# Reading a minibinder's interface with TnpV

The target was TnpV, a protein from Actinomycetota. Its binding site spanned several helices and their neighbouring loops, mixing hydrophobic patches with many acidic side chains.

Target sequence: MNRYGQMAHDHTRRYRPDSYSQIPDPDAFFAEVGEEIAAEVSRLRDEILGPVRDDETPEEHRLRSYQALATAEELAMADHPLLQPDPSEEAEDWSDDPDLAHHYRDLAEINQAMNTAL

Starting minibinder, 73 residues: SRARRRLVRRLVRLKRRRLMRFLRAFEKKAGVRLLRLNQHLSPGGSFVIFVVKFRDKKGRIIRKPIFVDLNNQ

Folding the sequences together gives this model.
Amino acid sequence: MNRYGQMAHDHTRRYRPDSYSQIPDPDAFFAEVGEEIAAEVSRLRDEILGPVRDDETPEEHRLRSYQALATAEELAMADHPLLQPDPSEEAEDWSDDPDLAHHYRDLAEINQAMNTAL
Amino acid sequence: SRARRRLVRRLVRLKRRRLMRFLRAFEKKAGVRLLRLNQHLSPGGSFVIFVVKFRDKKGRIIRKPIFVDLNNQ
């Protein structure tokens, strides 16, 4: 599992434990999530970097490439749905809000139903 | 392959329709408003993540992922 997959795995297990328990094969799931993030980082980096410039030395190109990678990582991870904060990531335990707890329970049951045969 | 990708896209469409039926019932039961349902198919086509965005009765905007395995069909 690549670095991005490990981050998404650890984030989900820590901050979304009910959602985490609904994943049938977490290692396979987050390995694929990691490959999805890596592909987006590569695409964004190539878009940001653009073509090699005529007046650019190899070392200037390498620096610009590194900066493009760092920017692409920031953008891809900031936008990824499994790395986004939500109300349950506040310092308080969301189980103390009965309306929110009921919503999450209902959605967890739906998640389970979506993975149950018929 | 192209045939496999077409099959997976059809399966995701069927799963989205089923999920929408559950979410409409949830909307009515809980008195919430469904705002958006985004989907994120895995590169290998073995799962899809549906992100449910809704507004609760208190006006809070909540995003909750629904994880759907596509290999158990």

All structures and outcomes described here came from computational prediction, and none from experiment.

At the start, the binder's first helix lay against the target stretch from His103 to Met114. Its second strand touched target Phe29, Pro81 and Leu82, while its third made backbone hydrogen bonds to target Asn111 and Asn115. Each design was made from, and compared with, the best one so far, called the reference. Replacements always refer to the binder.

## 1. Phe22Leu

Phe22Leu, in the first helix, was predicted to be harmless, and the reference stayed. The phenylalanine had rested against target Ile110, Ala113 and Met114. Leucine lost Ala113 but kept the others, suggesting that a smaller hydrophobic side chain could cover this patch adequately.

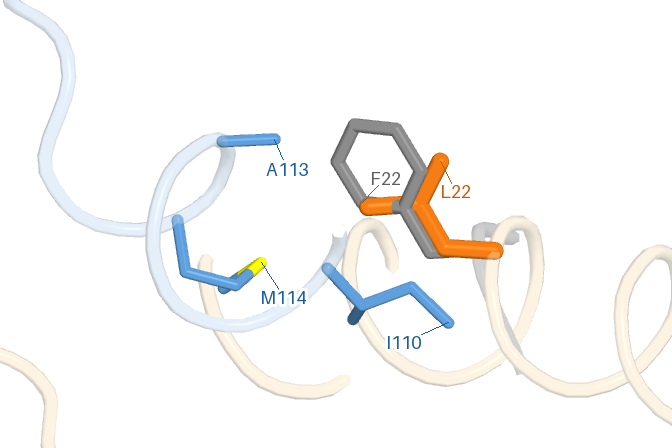
Phe22Leu beside target Ile110, Ala113 and Met114, with the old side chain gray, the new one orange and target residues blue. In every panel, a dashed line is a polar contact in that particular model; only those that persist from model to model count as bonds in the text.

## 2. Lys29Arg and Pro43Ala

Combining Lys29Arg in the first helix with Pro43Ala in a loop made no appreciable difference in silico, and neither was kept. Arginine preserved the positive charge and the salt bridge to target Asp106. Alanine only grazed target Glu36, where proline had packed, and binder Asp69 lost contact with target Pro24.

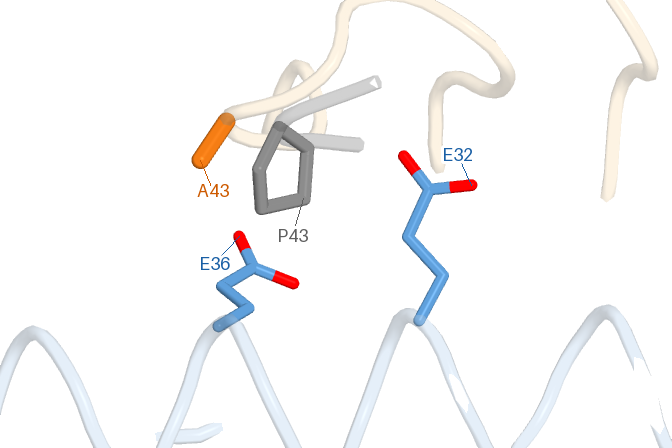
Pro43Ala near target Glu32 and Glu36.

## 3. His40Phe and Phe47Thr

His40Phe in the first strand and Phe47Thr in the second gave a poorer predicted binder and were dropped. Histidine had touched target Pro81, and the original phenylalanine had covered target Phe29, Glu32 and Val33. The variant could not be placed reliably, leaving its contacts unknown. Losing the broad ring at position 47 may have hurt, but either replacement could have been responsible.

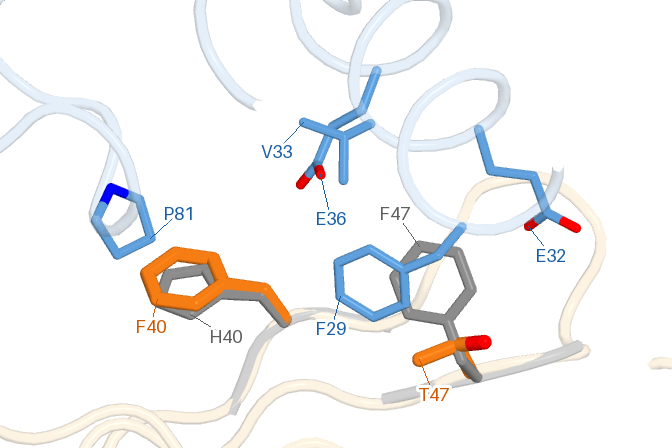
Phe47Thr and His40Phe overlaid on the earlier design's pose, near target Phe29, Glu32, Val33, Glu36 and Pro81.

## 4. Leu19Tyr and Pro43Asn

The design carrying Leu19Tyr in the first helix and Pro43Asn in a loop underperformed in silico and was set aside. Leucine had leaned on target Met114, and proline on target Glu36. Tyrosine is bulkier than leucine and asparagine more flexible than proline, but no dependable arrangement of the complex emerged to show whether either property mattered.

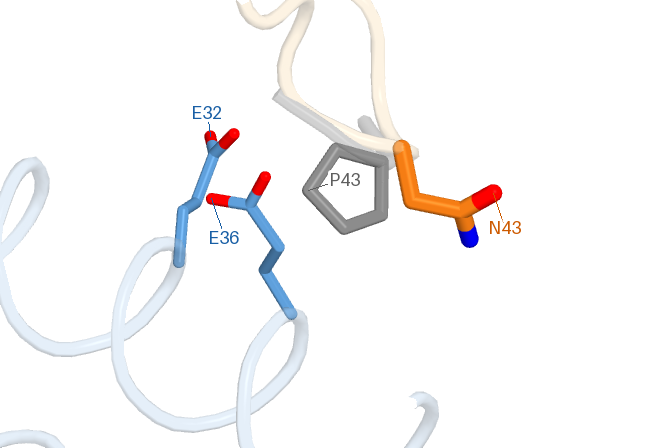
Pro43Asn superimposed on the earlier design's pose, beside target Glu32 and Glu36.

## 5. Asp69Asn

Asp69Asn, in the third strand, was a predicted gain and became the reference. Both residues touched target Pro24 and made a backbone hydrogen bond to target Asn115. Elsewhere, binder Phe47 exchanged target Val33 for Ala28, binder Phe67 reached target Gln22, and binder Lys64 lost its hydrogen bond to target Ser19.

Asparagine has nearly the shape of aspartate without its charge, so a plausible explanation was reduced repulsion from an acidic target, whose Asp25 lay nearby.

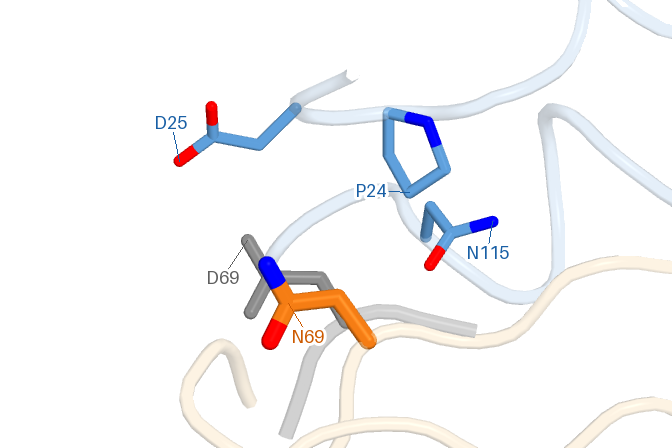
Asp69Asn with target Pro24, Asp25 and Asn115.

## 6. Asp56Thr and Phe67Tyr

With Asp56Thr in the second strand and Phe67Tyr in the third, the design outperformed the reference in silico and took its place. Tyrosine kept the packing against target Gln22, Ile23, Phe29 and Leu82 and the backbone bonds to Asn111 and Asn115, but lost Ser19. Threonine only brushed target Leu100 and His103, much as aspartate had brushed His103.

Binder Val32 gained contact with target His103, binder Lys58 packed against target Asp97, and binder Gly44 formed a backbone hydrogen bond to target Glu32. Binder Arg60 lost its salt bridge to target Asp97. Removing another negative charge may have helped, although neither replacement was tested alone.

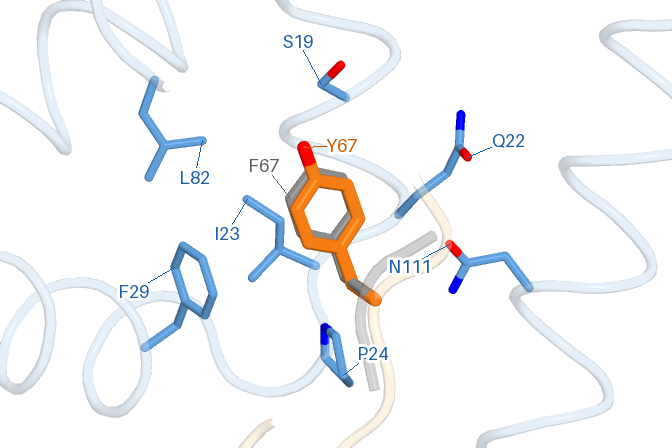
Phe67Tyr among target Ser19, Gln22, Ile23, Pro24, Phe29, Leu82 and Asn111.

## 7. Phe47Tyr

On its own, Phe47Tyr in the second strand was predicted to be harmful, so phenylalanine stayed. Tyrosine still met target Phe29 and Glu32 and added a hydrogen bond to Glu36, but it gave up Pro24 and Ala28. Accommodating the hydroxyl may have drawn the ring off that nonpolar surface. A new hydrogen bond does not necessarily repay lost packing, since its partners could otherwise bond with water.

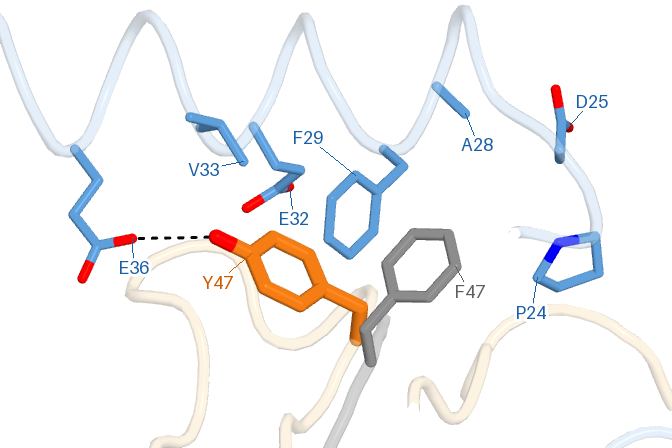
Phe47Tyr near target Pro24, Ala28, Phe29, Glu32 and Glu36.

## 8. Phe54Trp and Tyr67Leu

Phe54Trp in the second strand, together with Tyr67Leu in the third, produced a large predicted loss, and both were discarded. Tryptophan retained target Leu107 but lost His103. Leucine preserved the backbone hydrogen bonds and touched target Ser19 and Ile23, but no longer reached Gln22, Phe29 or Leu82.

Binder Phe47 also left target Pro24 and Ala28, and binder Ile49 left target Phe29. The ring at position 67 may have supported this whole hydrophobic cluster, though the bulkier tryptophan could also have contributed.

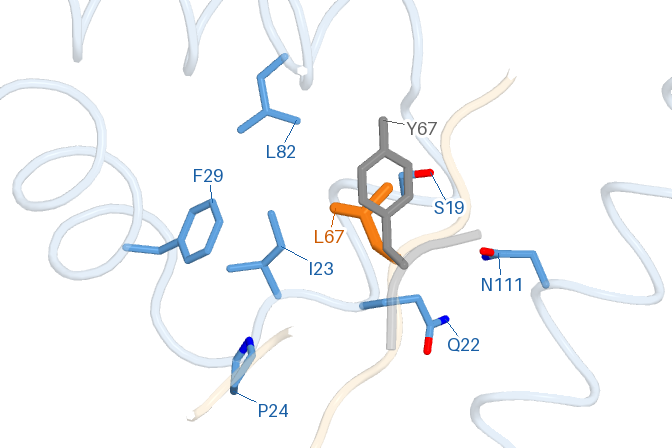
Tyr67Leu with target Ser19, Gln22, Ile23, Phe29 and Leu82.

## 9. Ile49Thr

The second-strand replacement Ile49Thr was predicted to be helpful and entered the reference. Isoleucine had contacted target Phe29, whereas threonine lay against target Leu82. Binder His40 gained packing with target Pro81 and Leu82, and binder Arg63 formed a hydrogen bond to the backbone of that proline. Threonine keeps the branched shape that suits a strand, and its smaller size perhaps let the sheet settle against this target loop.

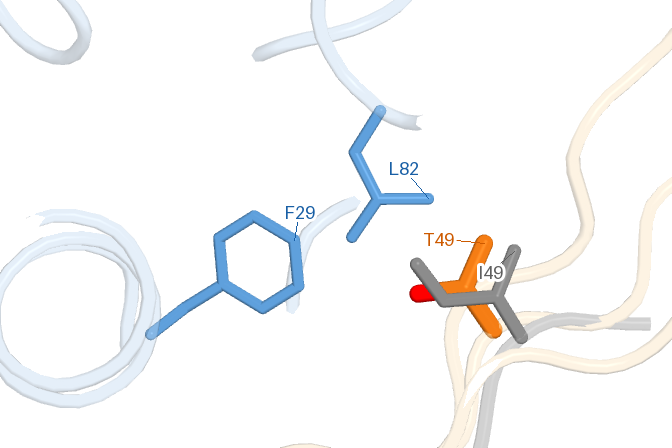
Ile49Thr beside target Phe29 and Leu82.

## 10. His40Asp and Phe47Leu

The design with the strand replacements His40Asp and Phe47Leu was expected to be a much weaker binder and was not retained. Histidine had hydrogen-bonded to target Glu36 and rested on Pro81 and Leu82. Aspartate made no lasting contact, possibly because Glu36 repelled it. Leucine kept target Phe29 but lost Pro24, Ala28 and Glu32.

Salt bridges appeared from binder Arg60 and Arg63 to target Asp97 and Asp86, respectively, but evidently did not compensate. The cost of each replacement could not be separated.

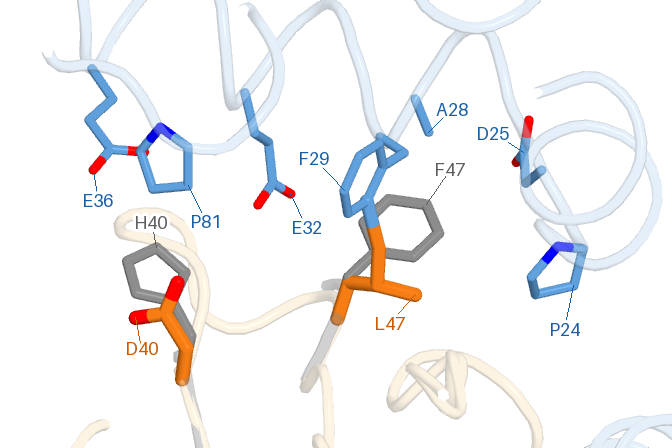
Phe47Leu and His40Asp near target Pro24, Ala28, Phe29, Glu32, Glu36 and Pro81.

## 11. Lys29Arg

Tried alone, Lys29Arg in the first helix was predicted to be neutral, leaving the reference unchanged. Lysine had no persistent target contact in this reference, while arginine formed a salt bridge with target Asp106. As in design 2, either basic residue served, suggesting that this charge pair added little.

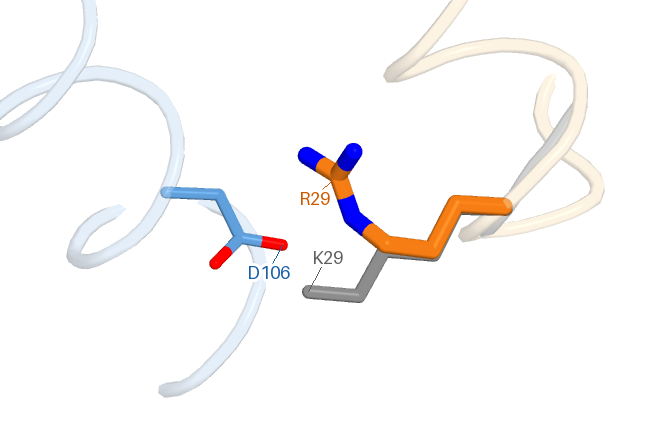
Lys29Arg with target Asp106.

## 12. Lys64Gln

Lys64Gln, in the third strand, yielded a poorer predicted binder and was dropped. Glutamine kept lysine's packing against target Tyr104 and Leu107 but lost the hydrogen bond to Gln22. It also removed a positive charge near target Asp86 and Glu89. Either the missing bond or the reduced electrostatic attraction could have explained the result.

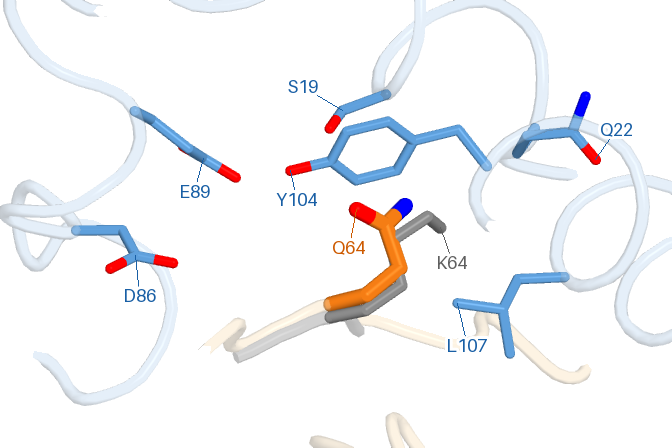
Lys64Gln among target Ser19, Gln22, Asp86, Glu89, Tyr104 and Leu107.

## 13. Phe22Tyr and Ala30Ser

Phe22Tyr and Ala30Ser, each adding a hydroxyl to the first helix, were together predicted to be harmless but were not carried forward. Tyrosine covered target Ile110, Ala113 and Met114 as phenylalanine had, and serine, like alanine, scarcely reached target His103. Together with design 1, this suggested that position 22 accepted several sizeable side chains.

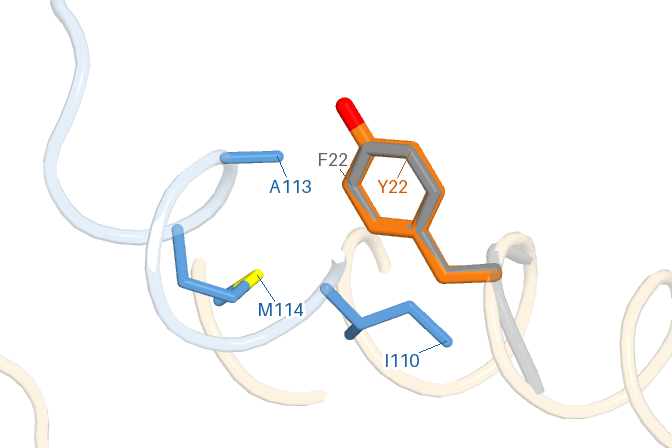
Phe22Tyr beside target Ile110, Ala113 and Met114.

## 14. Thr49Met and Thr56Leu

The second-strand pair Thr49Met and Thr56Leu underperformed greatly in silico, so both threonines stayed. Methionine still touched target Leu82, and leucine packed against target His103, which threonine had only skimmed. Meanwhile, binder Val32 and Phe54 lost that histidine, and binder Ile62 lost target Leu100. The larger side chains may have displaced their neighbours, but neither could be singled out.

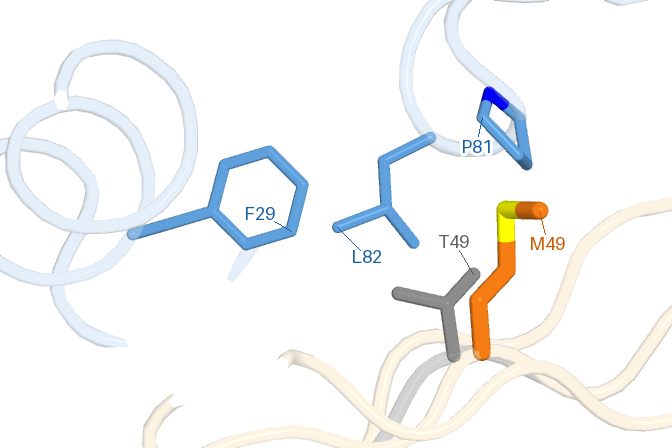
Thr49Met near target Phe29, Pro81 and Leu82.

## 15. Arg18Gln and Ser42Thr

Arg18Gln in the first helix and Ser42Thr in a loop gave a better predicted binder, which became the reference. Glutamine kept arginine's contact with target Met114, and threonine kept serine's hydrogen bond and packing with target Glu32.

Binder Lys15 gained a hydrogen bond to the backbone of target Met114, and binder Ile62 reached target His103. However, binder Phe54 lost that histidine, and the hydrogen bonds gained earlier by binder Gly44 and Arg63 disappeared. These exchanges did not clearly explain the improvement or assign it to either replacement.

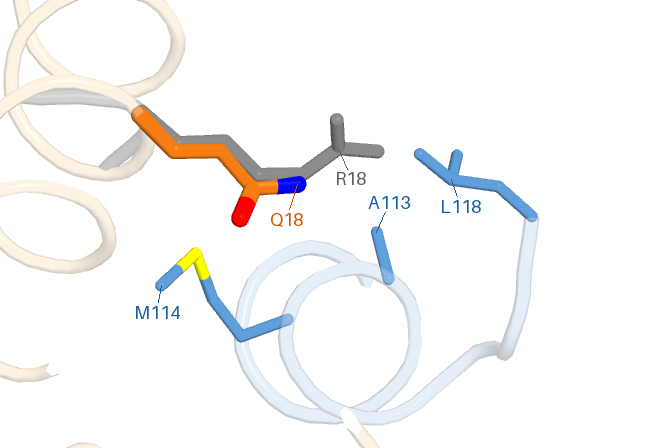
Arg18Gln with target Ala113, Met114 and Leu118.

## 16. Phe47Ala and Gln73Tyr

Phe47Ala in the second strand and Gln73Tyr at the binder's C-terminus brought a large predicted loss, and the reference stood. Alanine held none of the ring's contacts with target Pro24, Ala28, Phe29 and Glu32. Position 73 stayed marginal, grazing target Ala117 instead of Met114.

The binder also shifted on the target. Its His40 lost target Glu36 and Leu82, and its Lys29 lost a salt bridge to target Asp106. Removal of the ring seemed the likelier cause, although it was not isolated.

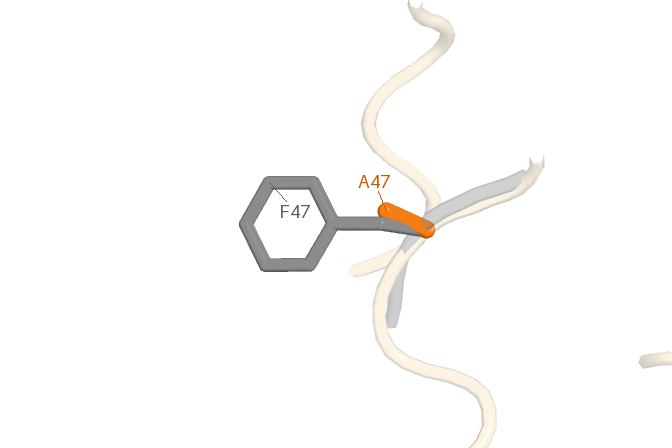
Phe47Ala with the old binder overlaid on the new pose and no target residue close enough to be drawn.

## The final design and what the predictions favored

Design 15 was the best overall and was expected to be a far stronger binder than the starting sequence. It carried Arg18Gln, Ser42Thr, Ile49Thr, Asp56Thr, Phe67Tyr and Asp69Asn, and its interface was predicted with confidence.

Final sequence: SRARRRLVRRLVRLKRRQLMRFLRAFEKKAGVRLLRLNQHLTPGGSFVTFVVKFRTKKGRIIRKPIYVNLNNQ

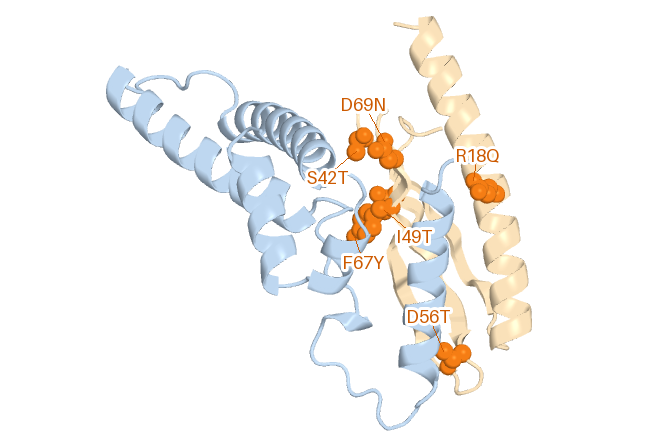
The final complex, with the target pale blue, the binder pale orange and side chains that differ from the start as orange spheres.

The predictions favored aromatic packing around target Phe29, supplied by binder Phe47 and Tyr67, with small Thr49 and His40 against the target's Pro81–Leu82 loop. Backbone hydrogen bonds from binder positions 67 and 69 tied the third strand to target Asn111 and Asn115. Binder Leu19, Phe22 and Phe26 provided a hydrophobic face for the target helix bearing Ile110 and Met114, while binder positions 22 and 29 tolerated conservative replacements.

Against this acidic target, the predictions also preferred lysine at binder position 64 and neutral asparagine at 69. Binder Gln18, Thr42 and Thr56, like Tyr67, had support only from paired replacements. The predictions argued against adding a hydroxyl at 47 or replacing Lys64 with glutamine and, less certainly because the changes came in pairs, against removing the rings at 47 and 67, replacing His40, or adding bulk at 49, 54 and 56.